# Mutating a nanobody against a bacterial thioredoxin family protein

The surface covered by this nanobody runs from the end of a helix, through a loop carrying a methionine, and onto neighboring strands that offer a valine and a tyrosine. It mixes greasy side chains with accessible backbone. The target is a bacterial thioredoxin family protein, and its sequence may represent just one domain.

Target sequence: MVENEGNSKARESIKSVKVLGLGCSRCKQLENVTRRAIEQLGLDVDFEHVSDPAKISSYGVMSMPALVIDGKVVSYGKVLKTEEVVELLKNLNQ

Starting nanobody: QVQLVESGGGLVQAGGSLRLSCTASGRIDSNFLFAWFRQAPGKERDRVSAIKWSGGGTWYHDSVKGRFTISRDNAKNTVYLQMNSLKPEDTAVYYCAATSNPGVVLEENMKYWGQGTQVTVSS

Backbone model:
């Protein structure tokens, strides 16, 4: 469903994308590829790099960096390529 | 193939303590994550705590931090949850779960589940 999943029926466009990490080089790399993927798809999302350890812990992540889309952890413990992030965003933004 | 068996549940007064055990059989690689979940009556199953089998870290839900301690004994293939200062809100069926993908504590990532052990905390 395009507009709203009723009580989770319609798939709405992605609103939020976050990269979790403490500011290391791999965290920056994931941020860069994620921003490129967002630009390539023309998405209008709130993007944030989260580095507060307490906020990171609330997601249950035990390996960083991590990628969170609309509150859901979709990748952890690795740096994705731009095309991999594009595929994740496409699959979630149906 | 991995099988998980929980034990140690029971009835306890508020303020009391229990220790849950989760014994694994089968091959356990260093990249395993073990986790405790709980499900209270009428509620969805929630995350409680997790431990990397490697010893590389632990995780606690905010509601149990400072009261619960997760630990492991690699020689016995056993994970423990020491539950102190128990509250009636801790009443639930507690489940042990495990996965070979240890980077995040998510129910949908767990591949192996125990049958659960009841913990009841009375006032």
């Amino acid at each position: 469903m395009v507009e709203n999943e009723g009580n989770s029926k319609a798939r709405e466009s992605i609103k939020s994308v976050k990269v979790l990490g403490l500011g290391c080089s791999r965290c920056k790399q994931l941020e860069n590829v994620t921003r490129r993927a967002i630009e390539q798809l023309g998405l209008d999302v709130d993007f944030e790099h989260v580095s507060d350890p307490a906020k990171i812990s609330s997601y249950g992540v035990m390996s960083m960096p991590a990628l969170v889309i609309d509150g859901k952890v979709v990748s952890y413990g690795k740096v994705l390529k731009t095309e991999e992030v594009v595929e994740l965003l496409k699959n979630l933004n149906q | 193939q991995v099988q998980l068996v929980e034990s140690g549940g029971g009835l306890v007064q508020a303020g009391g303590s229990l220790r849950l055990s989760c014994t694994a059989s089968g091959r356990i690689d260093s990249n395993f994550l073990f986790a405790w979940f709980r499900q209270a009556p009428g509620k969805e199953r929630d995350r409680v705590s997790a431990i990397k089998w490697s010893g590389g870290g632990t995780w606690y839900h905010d509601s149990v931090k400072g009261r619960f301690t997760i630990s492991r004994d690699n020689a016995k293939n056993t994970v423990y949850l020491q539950m102190n200062s128990l509250k009636p809100e801790d009443t639930a069926v507690y489940y042990c779960a495990a996965t070979s993908n240890p980077g995040v504590v998510l129910e949908e990532n767990m591949k192996y589940w125990g049958q659960g052990t009841q913990v009841t905390v009375s006032s």

All structures and binding effects here were computed rather than measured, so they may be mistaken. Residues are numbered sequentially along each chain, with no antibody numbering scheme.

In the starting model, the binder's Leu33 (CDR1), Lys52 and Trp59 (CDR2), and Val105 (CDR3) gathered around target Met62. Binder Val104 lay against target Gly60, Val61, Val73 and Tyr76. Hydrogen bonds ran to the target's backbone from binder Arg47, Lys52, Trp59, Gly103 and Val105. Each variant was built on the best design so far and compared with it.

Variant 1. G103F, in CDR3, was predicted to bind worse. The binder's glycine had made backbone hydrogen bonds with target Met62 and Ser63, whereas the phenylalanine variant could not be placed on the target with confidence. Glycine allows backbone angles that other residues find costly, so the starting loop may have relied on that freedom.

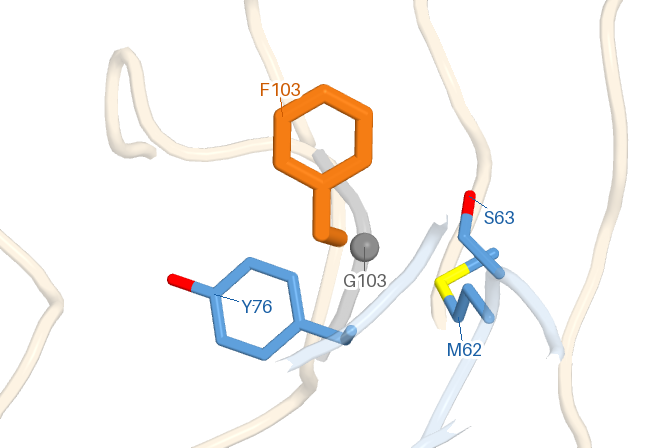
G103F near target Met62, Ser63 and Tyr76, with the old side chain in gray, the new one in orange and target residues in blue. Only one of the repeated predictions is pictured each time, with dashes for its possible hydrogen bonds; the discussion ignores those that don't recur across predictions.

Variant 2. N101L, also in CDR3, was computed to be unfavorable. The binder's asparagine had only grazed target Tyr76, and no reliable binding mode emerged with leucine. So faint a contact explains little, although losing a polar group could have unsettled the loop.

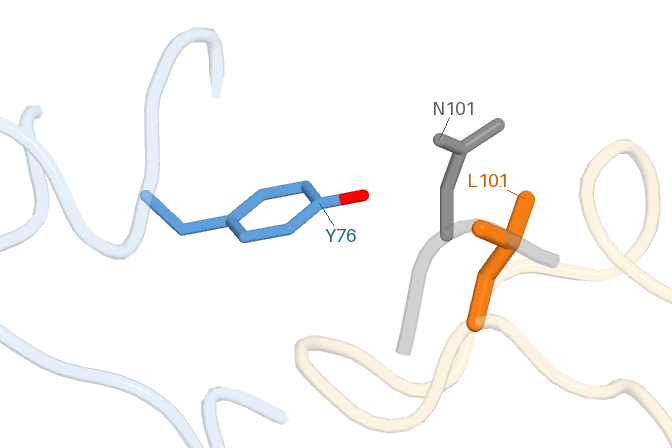
N101L beside target Tyr76.

Variant 3. With V105E in CDR3, the modelled interface deteriorated sharply. Binder Val105 had rested against target Met62 while its backbone hydrogen-bonded to that of target Gly60. The variant's position on the target was uncertain. A likely reason is that glutamate brought a charge to a greasy spot, where it would have to shed water without gaining a partner.

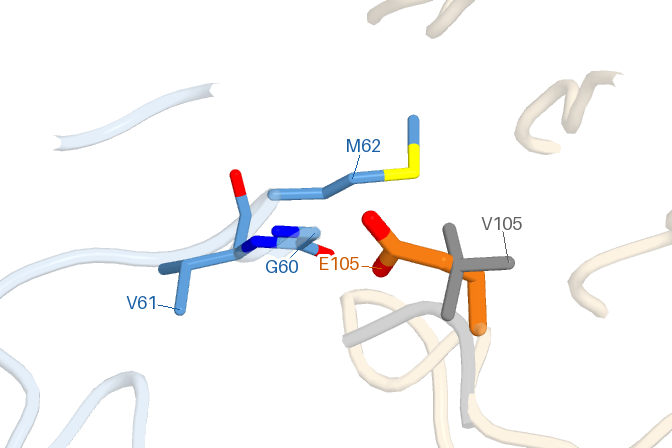
V105E laid onto the earlier design's pose, with target Gly60, Val61 and Met62.

Variant 4. L33W, in CDR1, was predicted to be severely damaging. The binder's leucine had formed part of the nonpolar lining around target Met62, and tryptophan left no dependable model of the complex. Both residues are hydrophobic, which suggests a problem of size or shape.

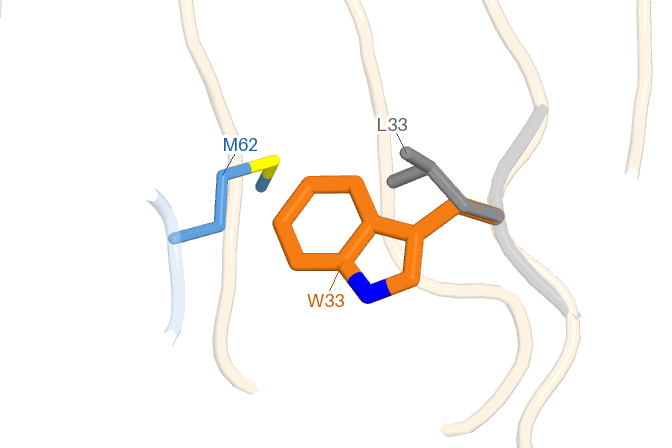
L33W laid onto the earlier design's pose, with target Met62.

Variant 5. G103W was predicted to bind far worse. As in variant 1, a complex with backbone bonds from binder Gly103 to target Met62 and Ser63 gave way to an uncertain arrangement. The starting loop apparently struggled to accommodate a ring here, and the larger ring fared worse.

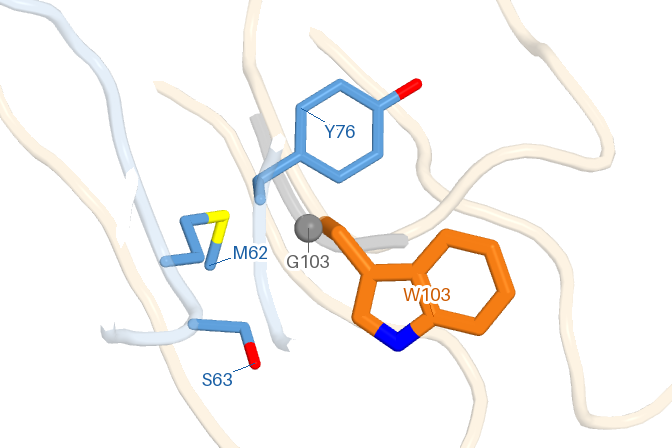
G103W near target Met62, Ser63 and Tyr76.

Variant 6. W59E, in CDR2, was computed to be strongly unfavorable. The binder's tryptophan had covered target Gly60 and Met62 and hydrogen-bonded to the backbone of target Ser57. With glutamate, the complex could not be modelled reliably. A carboxylate offers neither a broad nonpolar face nor a donor for a backbone carbonyl, so both jobs were probably lost. After these changes, the starting design was still the best design so far.

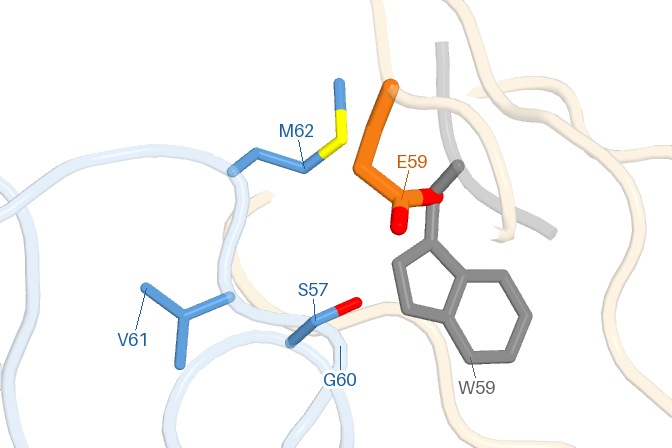
W59E with target Ser57, Gly60, Val61 and Met62.

Variant 7. The modelled interface improved with G57S+P102N, which changed CDR2 and CDR3 together. Both binder positions only brushed target Met62, before and after, so their contacts do not explain the gain. Replacing glycine restricts a backbone and replacing proline frees one, so the loops may have settled differently. Neither mutation can be credited alone, and both were carried forward.

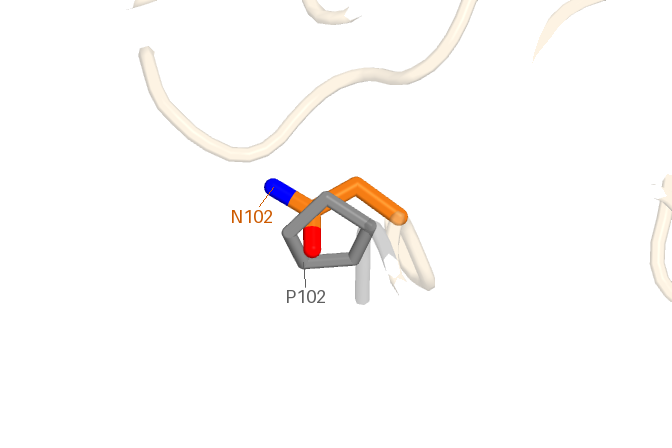
P102N, with no target residue close enough to be drawn.

Variant 8. G103F, now made alongside G57S+P102N, was predicted to bind better. Binder position 103 gave up its backbone bonds with target Met62 and Ser63. Instead, the phenylalanine leaned against target Tyr76 and hydrogen-bonded to it through its own backbone. Binder Val104 gained contact with target Gly60 and lost it with Val61. Two other hydrogen bonds disappeared, from binder Arg47 to the backbone of target Tyr59 and from binder Asn101 to target Tyr76. The new aromatic contact presumably helped outweigh these losses. The contrast with variant 1 suggests that the earlier pair of mutations let the loop accept a ring, perhaps through removal of the adjacent proline. G103F was kept.

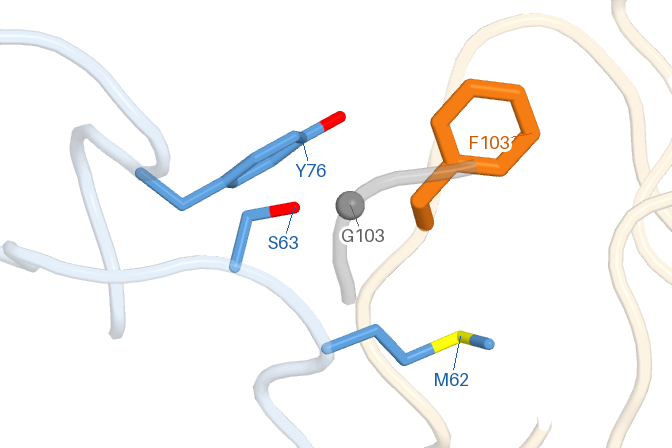
G103F near target Met62, Ser63 and Tyr76.

Variant 9. N101R was predicted to be tolerated, with no clear gain, and was not kept. Asparagine and arginine at this binder position both made only glancing contact with target Tyr76. Together with variant 2, this may point to a preference for polar residues, though the two were tested in different backgrounds.

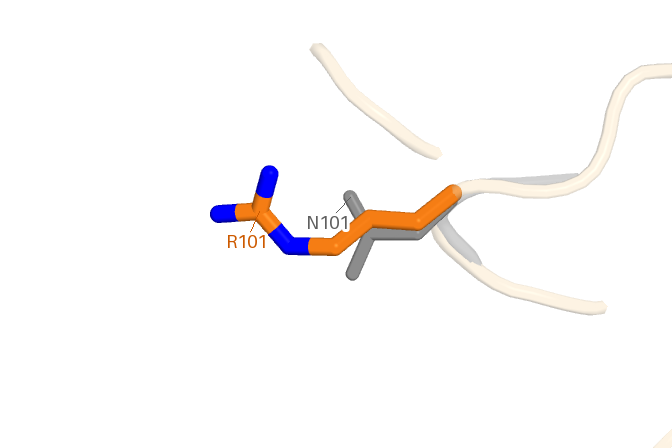
N101R, with no target residue near enough to be shown.

Variant 10. S54A, in CDR2, left predicted binding about the same. Neither the binder's serine nor its replacement touched the target consistently, so the hydroxyl seemed to contribute little. The serine stayed.

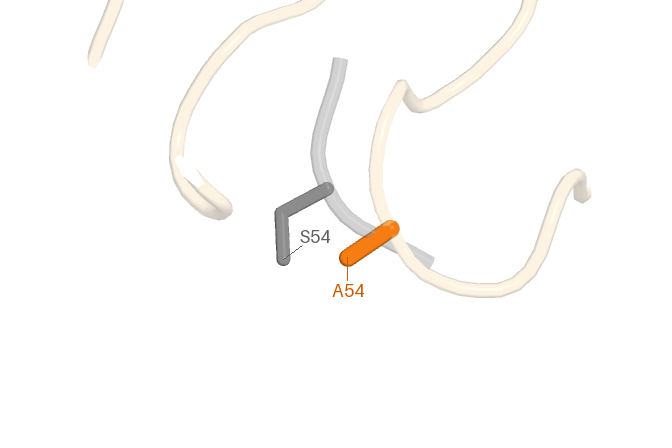
S54A, with no target residue within drawing distance.

Variant 11. S100T, in CDR3, was computed to be neutral. Threonine preserved the hydroxyl and added a methyl group, but this binder position had no lasting contact with the target in either form. The best design so far was unchanged.

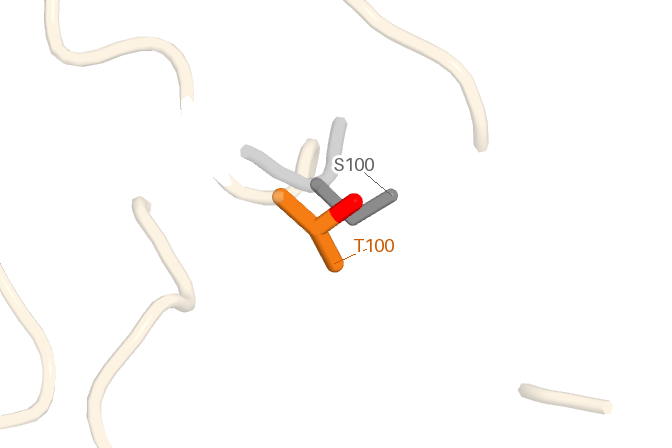
S100T, with no target residue close enough to appear.

Variant 12. L33F+F103I was predicted to bind much worse. Binder Leu33 had contacted target Met62, and binder Phe103 had engaged target Tyr76, but the double mutant had no trustworthy placement. A ring at 33 may have crowded the methionine, echoing variant 4, or the branched isoleucine may have fitted the tyrosine poorly. The two effects could not be separated, and the pair was dropped.

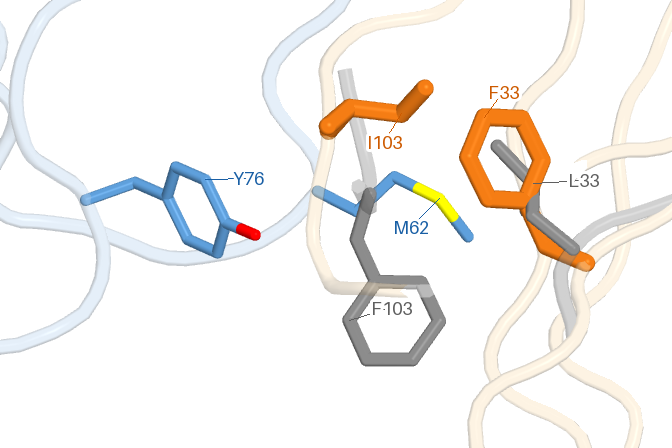
L33F+F103I laid onto the earlier design's pose, with target Met62 and Tyr76.

Variant 13. The modelled interface held steady with S57N. Both serine and asparagine at binder position 57 sat at the fringe of target Met62, where either small polar side chain seemed acceptable. Serine was retained.

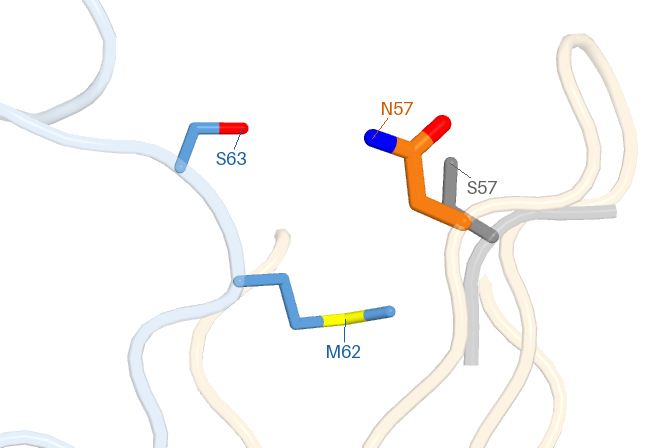
S57N near target Met62 and Ser63.

Variant 14. L106V, in CDR3, was predicted to be advantageous and was carried forward. The binder's leucine had skimmed target Tyr59, and valine did the same, so the contacts give no clear reason. The shorter, beta-branched residue may have steadied the backbone next to binder Val105.

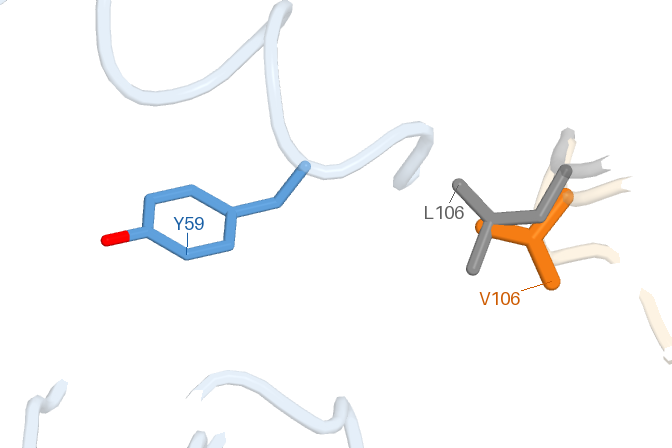
L106V beside target Tyr59.

Variant 15. F103M was computed to be unfavorable, so phenylalanine stayed. The binder's methionine kept both the backbone hydrogen bond to target Tyr76 and the side-chain contact with it. The difference may lie in the quality of that contact, since a flat, rigid ring can meet a tyrosine more broadly than a flexible chain can.

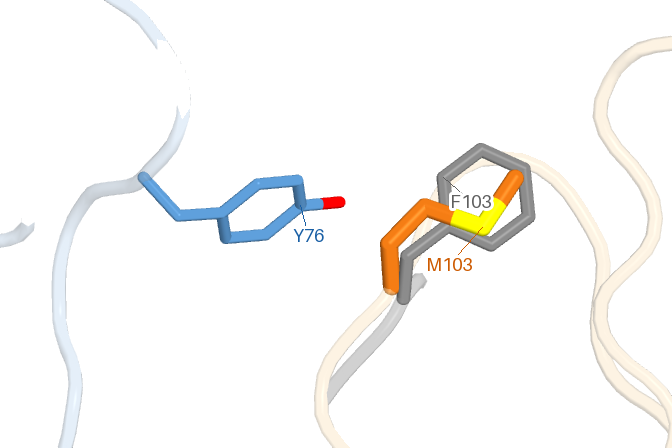
F103M against target Tyr76.

Variant 16. With T58L in CDR2, the modelled interface deteriorated, and the mutation was not kept. Threonine and leucine at this binder position each had only marginal contact with target Met62, which leaves the result unexplained. Threonine suits extended backbone and may have helped position the neighboring binder Trp59.

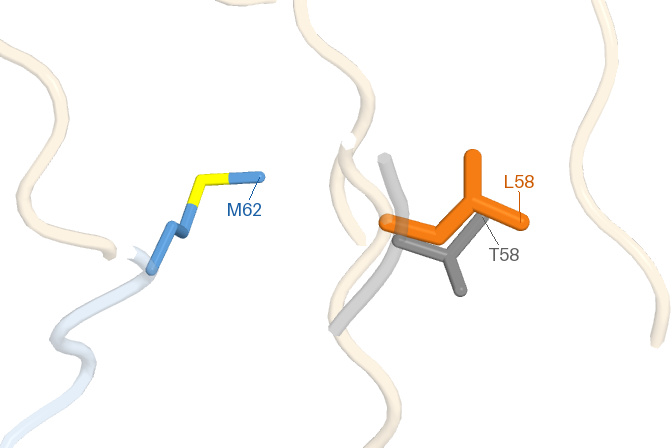
T58L near target Met62.

The best design overall was variant 14, carrying G57S+P102N+G103F+L106V. It was predicted to bind far better than the starting nanobody, and its interface was modelled with confidence.

Final nanobody: QVQLVESGGGLVQAGGSLRLSCTASGRIDSNFLFAWFRQAPGKERDRVSAIKWSGGSTWYHDSVKGRFTISRDNAKNTVYLQMNSLKPEDTAVYYCAATSNNFVVVEENMKYWGQGTQVTVSS

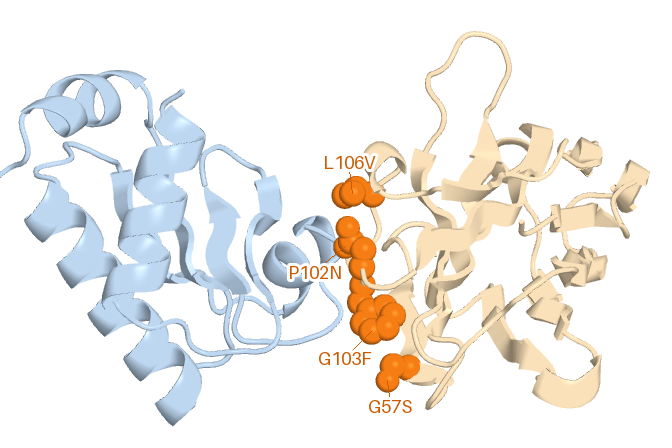
The whole final complex, with the target in pale blue, the binder in pale orange and side chains that differ from the start as orange spheres.

For this target, the predictions favor a nonpolar enclosure for Met62, formed by binder Leu33, Trp59, Val105 and Lys52. Position 33 appears to need a medium aliphatic side chain, 59 a broad ring that can donate a hydrogen bond, and 105 a compact hydrophobic one. Hydrogen bonds complete this patch, from binder Trp59 to target Ser57, from binder Arg47 to the backbone of target Ser58, and between the backbones of binder Val105 and target Gly60.

At the strands, the predictions favor binder Val104 against target Val73 and Tyr76, with phenylalanine at binder position 103 meeting that same tyrosine. The ring helped only once Ser57 and Asn102 were present in the binder. Around the edges, the models prefer valine at binder position 106 and threonine at 58, while 54, 57, 100 and 101 allow some substitution. They argue against glutamate at 59 or 105, tryptophan at 33, methionine at 103 and leucine at 58, and, at least in the starting loop, against leucine at 101 or tryptophan at 103.